Nanobody variants against a DUF3850 domain-containing protein

The target was a DUF3850 domain-containing protein from Enterobacterales: MRKIHCLKITPEHFEAVCNGTKKAELRINDRNFHCGDYLLLCEFKSEFTPDVILVEVTHILPVKDFINSGSDWVVLSISTTPHDYAIEILAAKLRELS

The starting binder was a nanobody: EVQLVESGGGLVKPGGSLRLSCAASGFPVDGALMAWFRQAPGKEREFVSAIIGNGRTYYVDSVKGRFTISRDNAKNSLYLQMNSLRAEDTAVYYCAALDVGGGTVELLGYWGQGTLVTVSS

The site combined a helix near the target's C-terminus with neighbouring strands and loops. Along the helix, target Ile87, Leu90, Ala91 and Leu94 formed a nonpolar stripe, covered by binder Leu33, Tyr58, Ala96 and Leu98 and by framework residues Phe37, Phe47 and Trp111. The binder's CDR3 loop also reached across to Ile4, Cys6 and Leu40 on the target's strands. Numbering here is sequential along each chain and follows no antibody scheme. All structures were computed, and each change's effect was inferred from those predictions rather than measured.

1. The first trial, L33M+V105L, made the modelled interaction much stronger. In CDR1, Met33 lay against target Leu90, as leucine had. In CDR3, Val105 had touched target Arg31, whereas the longer Leu105 settled against target Cys6, Leu7, Lys8 and Phe48. Binder Tyr58 also moved from target His83 to Asp84 and Glu88, hydrogen bonding to the latter, while binder Val100 left target Leu40 and binder Trp111 lost a hydrogen bond to the helix backbone. Leucine's new seat was a plausible source of the gain, though the replacements were not separated. Both were carried forward.

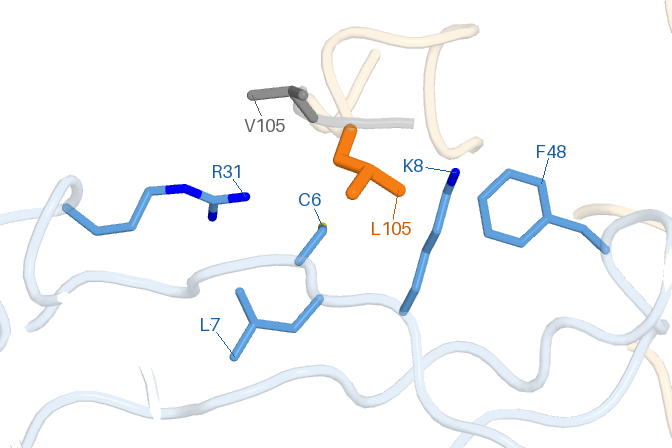
V105L, with the old binder laid onto the new pose, the old side chain in gray, the new one in orange, and target Cys6, Leu7, Lys8, Arg31 and Phe48 in blue. These views use one predicted model apiece and draw its polar contacts as dashes; some don't hold up in repeat predictions, and the text doesn't count them.

2. With L98F+L107F, the modelled interaction became much weaker than in the best design so far. Binder Leu98 had rested on target Leu90 and Leu94, and binder Leu107 had bridged Ile4 and Cys6 on the target's strand and Lys93 on its helix. The variant could not be placed reliably. Phenylalanine is also hydrophobic, so the size or shape of one or both rings may have been the difficulty.

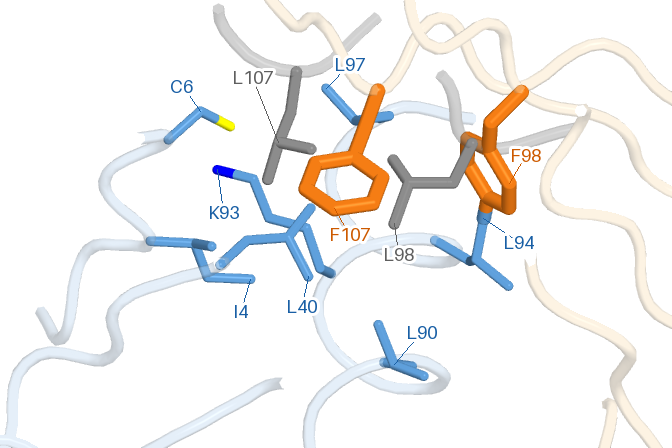
L98F+L107F among target Ile4, Cys6, Leu90, Lys93 and Leu94.

3. Y58V+L105I weakened the modelled interaction sharply. In CDR2, Val58 still touched target Asp84 and Ile87 but, lacking tyrosine's reach and hydroxyl, lost both the contact and the hydrogen bond with Glu88. Binder Phe47 also came away from target Ile87. Binder Ile105 kept leucine's partners and added target Cys42, so the contacts pointed toward the missing tyrosine, although isoleucine's different branching could also have mattered.

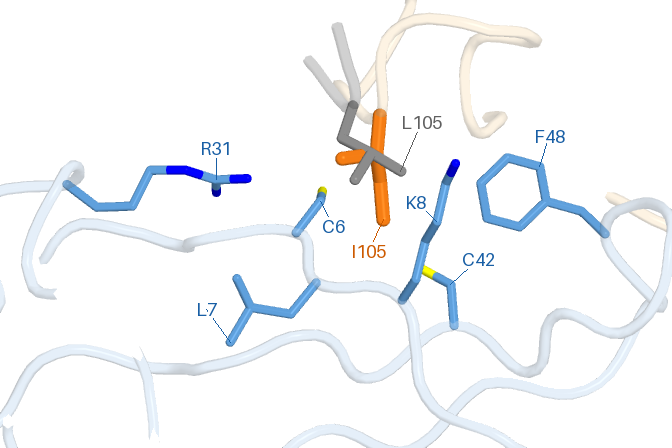
L105I beside target Cys6, Leu7, Lys8, Cys42 and Phe48.

4. Next came N54D+L105E, and the modelled interaction got weaker. Binder Asn54 had only grazed target Pro50 and Asp51, and aspartate put a negative charge close to that of Asp51. Binder Glu105 left leucine's patch and formed a salt bridge with target Arg31. That pairing apparently did not make up for the lost packing, the repulsion, or both.

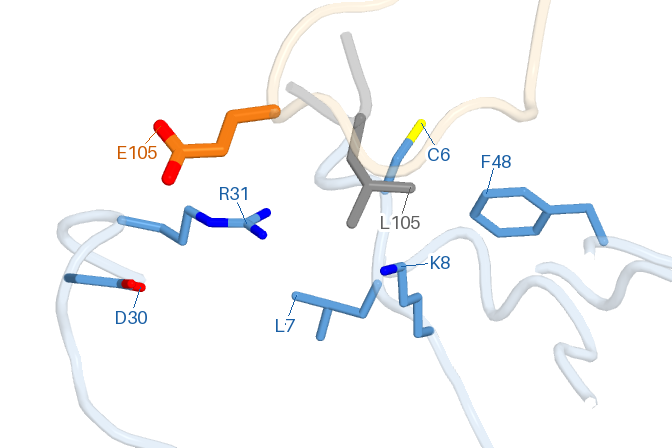
L105E with target Cys6, Lys8, Asp30, Arg31 and Phe48.

5. L107D+L108E left the modelled interaction far weaker. Binder Leu107 had sat among target Ile4, Cys6 and Lys93, while its neighbour Leu108 only brushed target Leu97. No dependable arrangement of the complex emerged. Taking a carboxylate out of water is costly, which made aspartate at the more engaged position the likelier cause, even with a target lysine nearby.

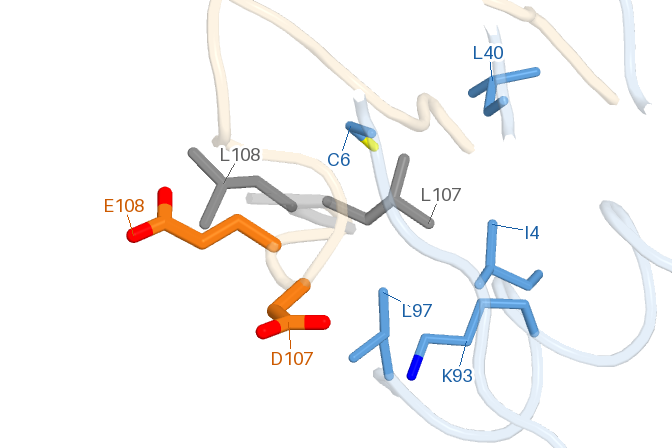
L107D+L108E laid onto the earlier design's pose, near target Ile4, Cys6, Lys93 and Leu97.

6. The modelled interaction weakened with M33F+R56G. Where binder Met33 had touched target Leu90, Phe33 also reached Ile87, Ala91 and Leu94. Meanwhile, glycine gave up most of the contact between binder Arg56 and target His83. The ring may have crowded the helix, or glycine may have cost useful packing and loosened CDR2. In either case, touching more residues did not ensure a better design.

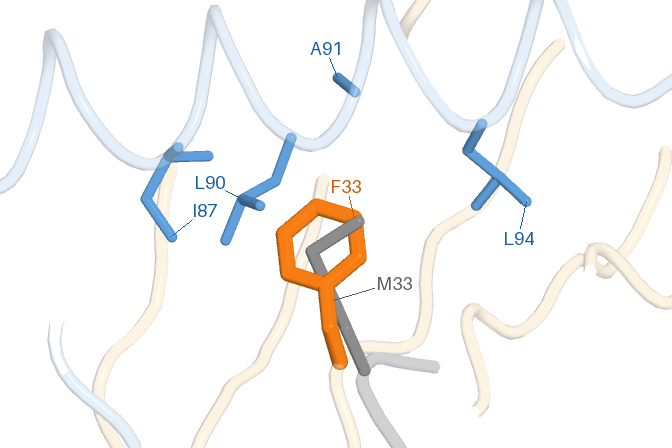
M33F facing target Ile87, Leu90, Ala91 and Leu94.

7. The single replacement R56K left the modelled interaction essentially unchanged. Binder Lys56 lay against target His83 as arginine had, suggesting that either long, positively charged side chain could serve there. The best design so far kept Arg56.

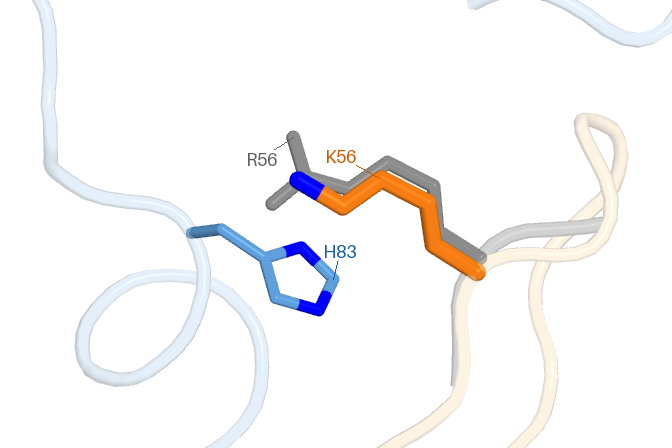
R56K next to target His83.

8. T57Q+L105V produced a much weaker modelled interaction. Binder Thr57 had made a backbone hydrogen bond to target His83, but Gln57 held no lasting contact. Nor did binder Val105, which gave up target Cys6, Leu7, Lys8 and Phe48. Binder Tyr58 also lost target Glu88 and returned to His83. This reversed several changes seen in the first trial and supported the idea that valine was too short, although Gln57 may have contributed.

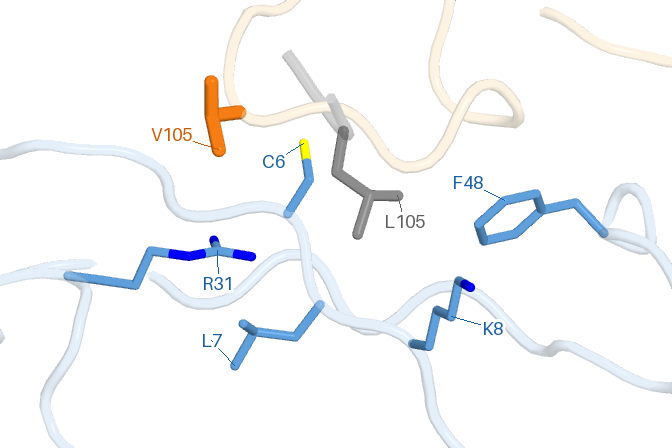
L105V near target Cys6, Leu7, Lys8, Arg31 and Phe48.

9. After M33F+L105P, the modelled interaction was far weaker. Binder Phe33 again spread across the target helix, while binder Pro105 touched target Arg31 in place of the patch around Cys6 and Phe48. Proline has little reach and constrains the backbone, so it may have reshaped CDR3. The loss exceeded that in trial 6, which shared M33F, suggesting that losing binder Leu105 cost more than losing Arg56.

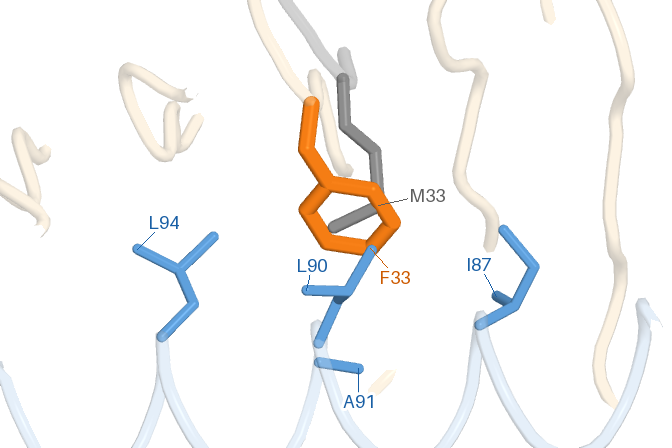
M33F alongside target Ile87, Leu90, Ala91 and Leu94.

10. G31S+G101D strengthened the modelled interaction. Neither binder position, one in CDR1 and the other in CDR3, was in consistent contact with the target before or after, so the contacts did not explain the gain. Replacing a flexible glycine may have steadied a loop, but that remained conjecture. Both replacements joined the best design so far.

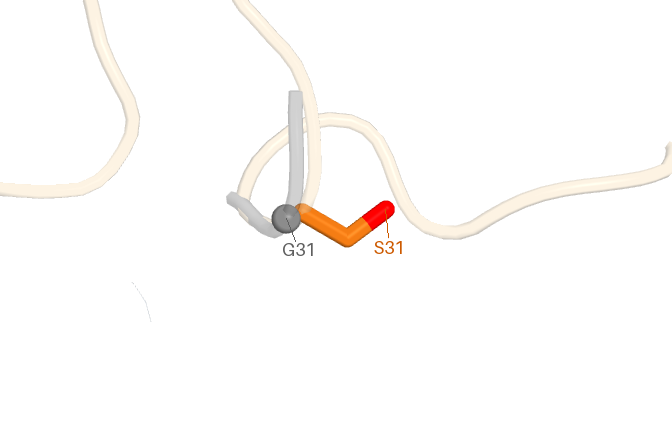
G31S, with no target residue close enough to be drawn.

11. With V100M+L107D, the modelled interaction became much weaker. In the best design so far, binder Val100 touched target Cys6 and Cys42, and binder Leu107 met target Ile4, Cys6 and Lys93. The variant's placement was too uncertain to read. Methionine may have been too long for its space, but the resemblance to trial 5 cast more suspicion on the aspartate.

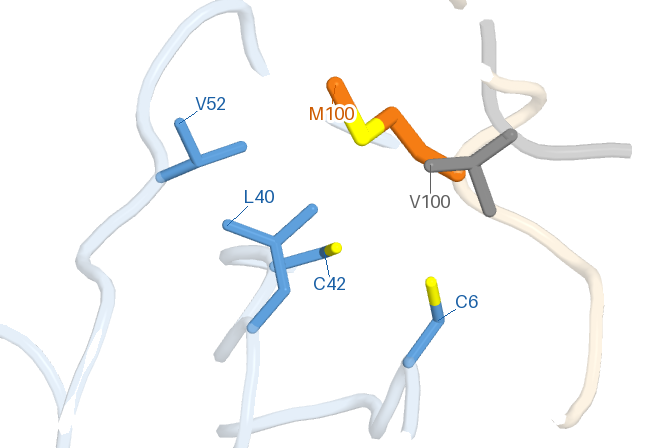
V100M near target Cys6, Leu40, Cys42 and Val52.

12. L107E+Y110E greatly weakened the modelled interaction. It removed binder Leu107 from between the target's strand and helix, along with binder Tyr110, which had only skimmed target Leu94. Again the prediction settled on no trustworthy complex. Glutamate seemed no better suited than aspartate to leucine's largely nonpolar surroundings, though neither was tried alone.

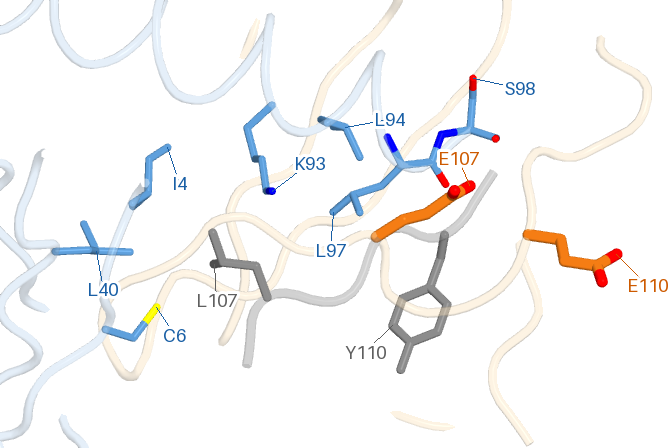
L107E+Y110E laid onto the earlier design's pose, with target Ile4, Cys6, Lys93 and Leu94.

13. On its own, I52M made the modelled interaction stronger. In CDR2, Ile52 had scarcely reached target His83 and Ile87, whereas Met52 rested against Ile87. Nearby, binder Asn54 gained a hydrogen bond to target Asp51. Here the gain belonged to a single replacement, probably because the longer, unbranched side chain closed a gap against the helix. Met52 was carried forward.

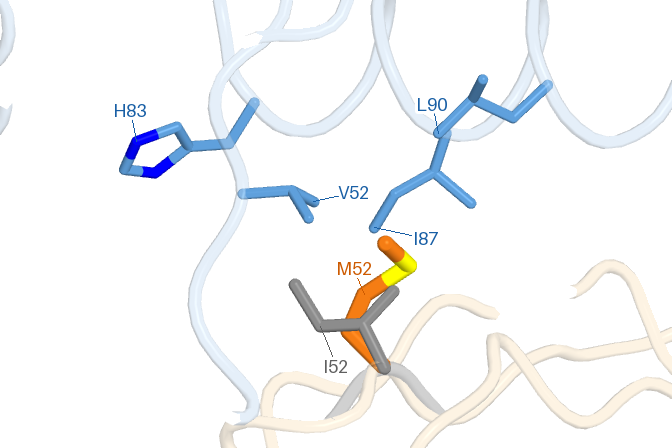
I52M with target Val52, His83, Ile87 and Leu90.

14. R56N+L105Q gave a weaker modelled interaction. Binder Asn56 still touched target His83 but lacked the hydrogen bond that Arg56 made in the best design so far. Binder Gln105 kept target Lys8 and lost Cys6 and Phe48, as might be expected of a polar amide facing nonpolar partners. Either loss could have accounted for the outcome.

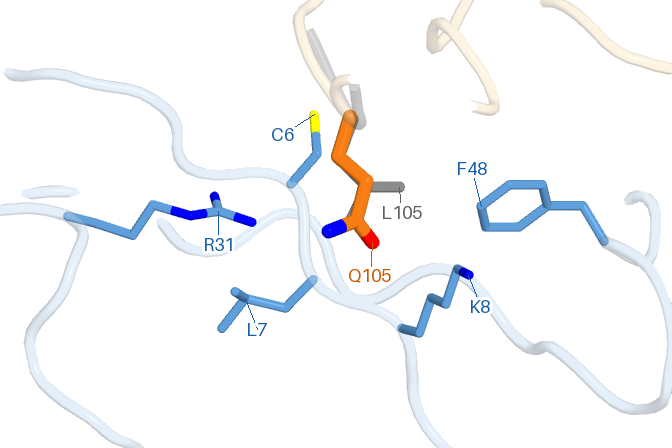
L105Q beside target Cys6, Leu7, Lys8, Arg31 and Phe48.

15. The pair G53S+G109R made the modelled interaction far weaker. Binder Gly53 had been at the fringe of target Pro50, and binder Gly109 at the fringe of target Leu94 and Leu97. With no reliable structure for the variant, the cause was unclear. Either glycine may have allowed a close approach or a backbone shape that a side chain would disturb.

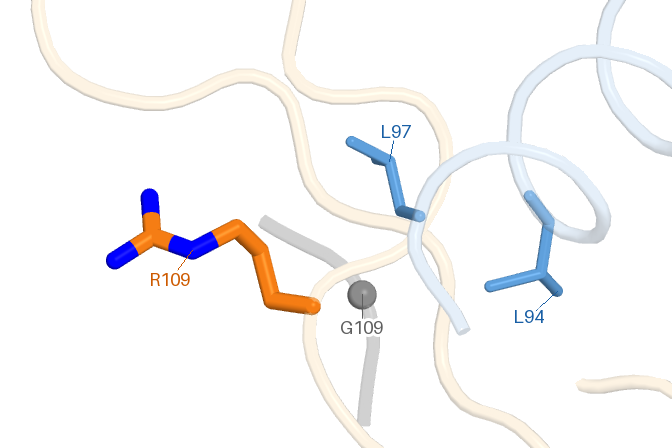
G109R laid onto the earlier design's pose, near target Leu94 and Leu97.

16. M33R+G109V resulted in a much weaker modelled interaction. Binder Met33 had lain against target Leu90 and Ala91, a nonpolar surface offering little to arginine's charge. Valine added bulk where binder Gly109 had passed close to target Leu94 and Leu97. Both were plausible causes, but the complex was predicted too uncertainly to show new contacts.

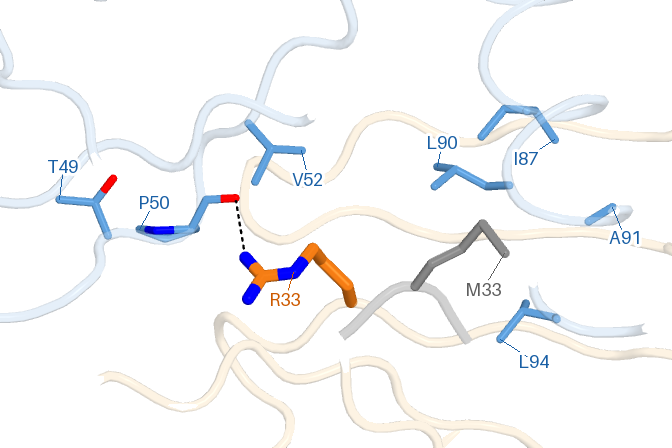
M33R among target Pro50, Val52, Ile87, Leu90, Ala91 and Leu94.

The best design overall came from trial 13 and carried G31S+L33M+I52M+G101D+V105L. Its interface was confidently predicted, and its modelled interaction was much stronger than that of the starting design.

Its sequence was: EVQLVESGGGLVKPGGSLRLSCAASGFPVDSAMMAWFRQAPGKEREFVSAIMGNGRTYYVDSVKGRFTISRDNAKNSLYLQMNSLRAEDTAVYYCAALDVDGGTLELLGYWGQGTLVTVSS

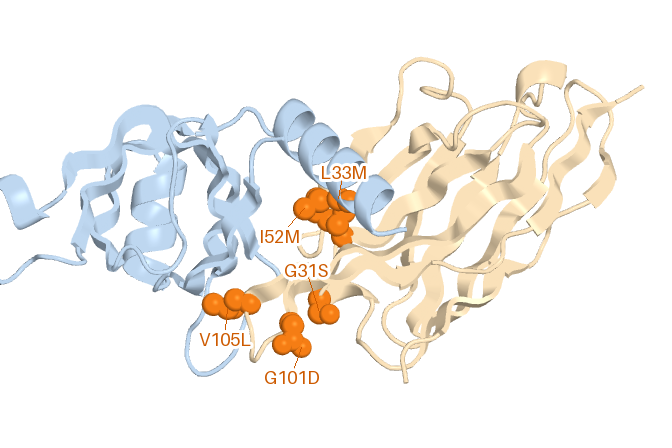
The whole final complex, with the target in pale blue, the binder in pale orange, and the side chains that differ from the start as orange spheres.

Against this target, the predictions favored hydrophobic cover over both the helix and the adjoining strands. Binder Met33, Met52, Ala96 and Leu98, together with framework Phe37, Phe47 and Trp111, covered the target's stripe from Ile87 to Leu94. On the strand side, they favored leucine at binder position 105, against target Cys6, Lys8 and Phe48, and at 107, against target Ile4, Cys6 and Lys93, with binder Val100 alongside. Around this core, binder Tyr58, Asn54 and Arg56 hydrogen bonded to target Glu88, Asp51 and His83, respectively, and lysine did about as well at 56 when tried. Binder Ser31 and Asp101 were favored as a pair, without steady contact.

Because most replacements came in pairs, the cautions were less certain for any single binder position. The predictions disfavored variants that put charge at 33, 105 or 107, aromatic rings at 33 or at 98 and 107, or an acid at 54 beside target Asp51. They also disfavored those that gave up binder Tyr58, Leu105 or Gly109. Overall, they favored aliphatic side chains long enough to reach the target's nonpolar patches, with polar groups kept to the rim.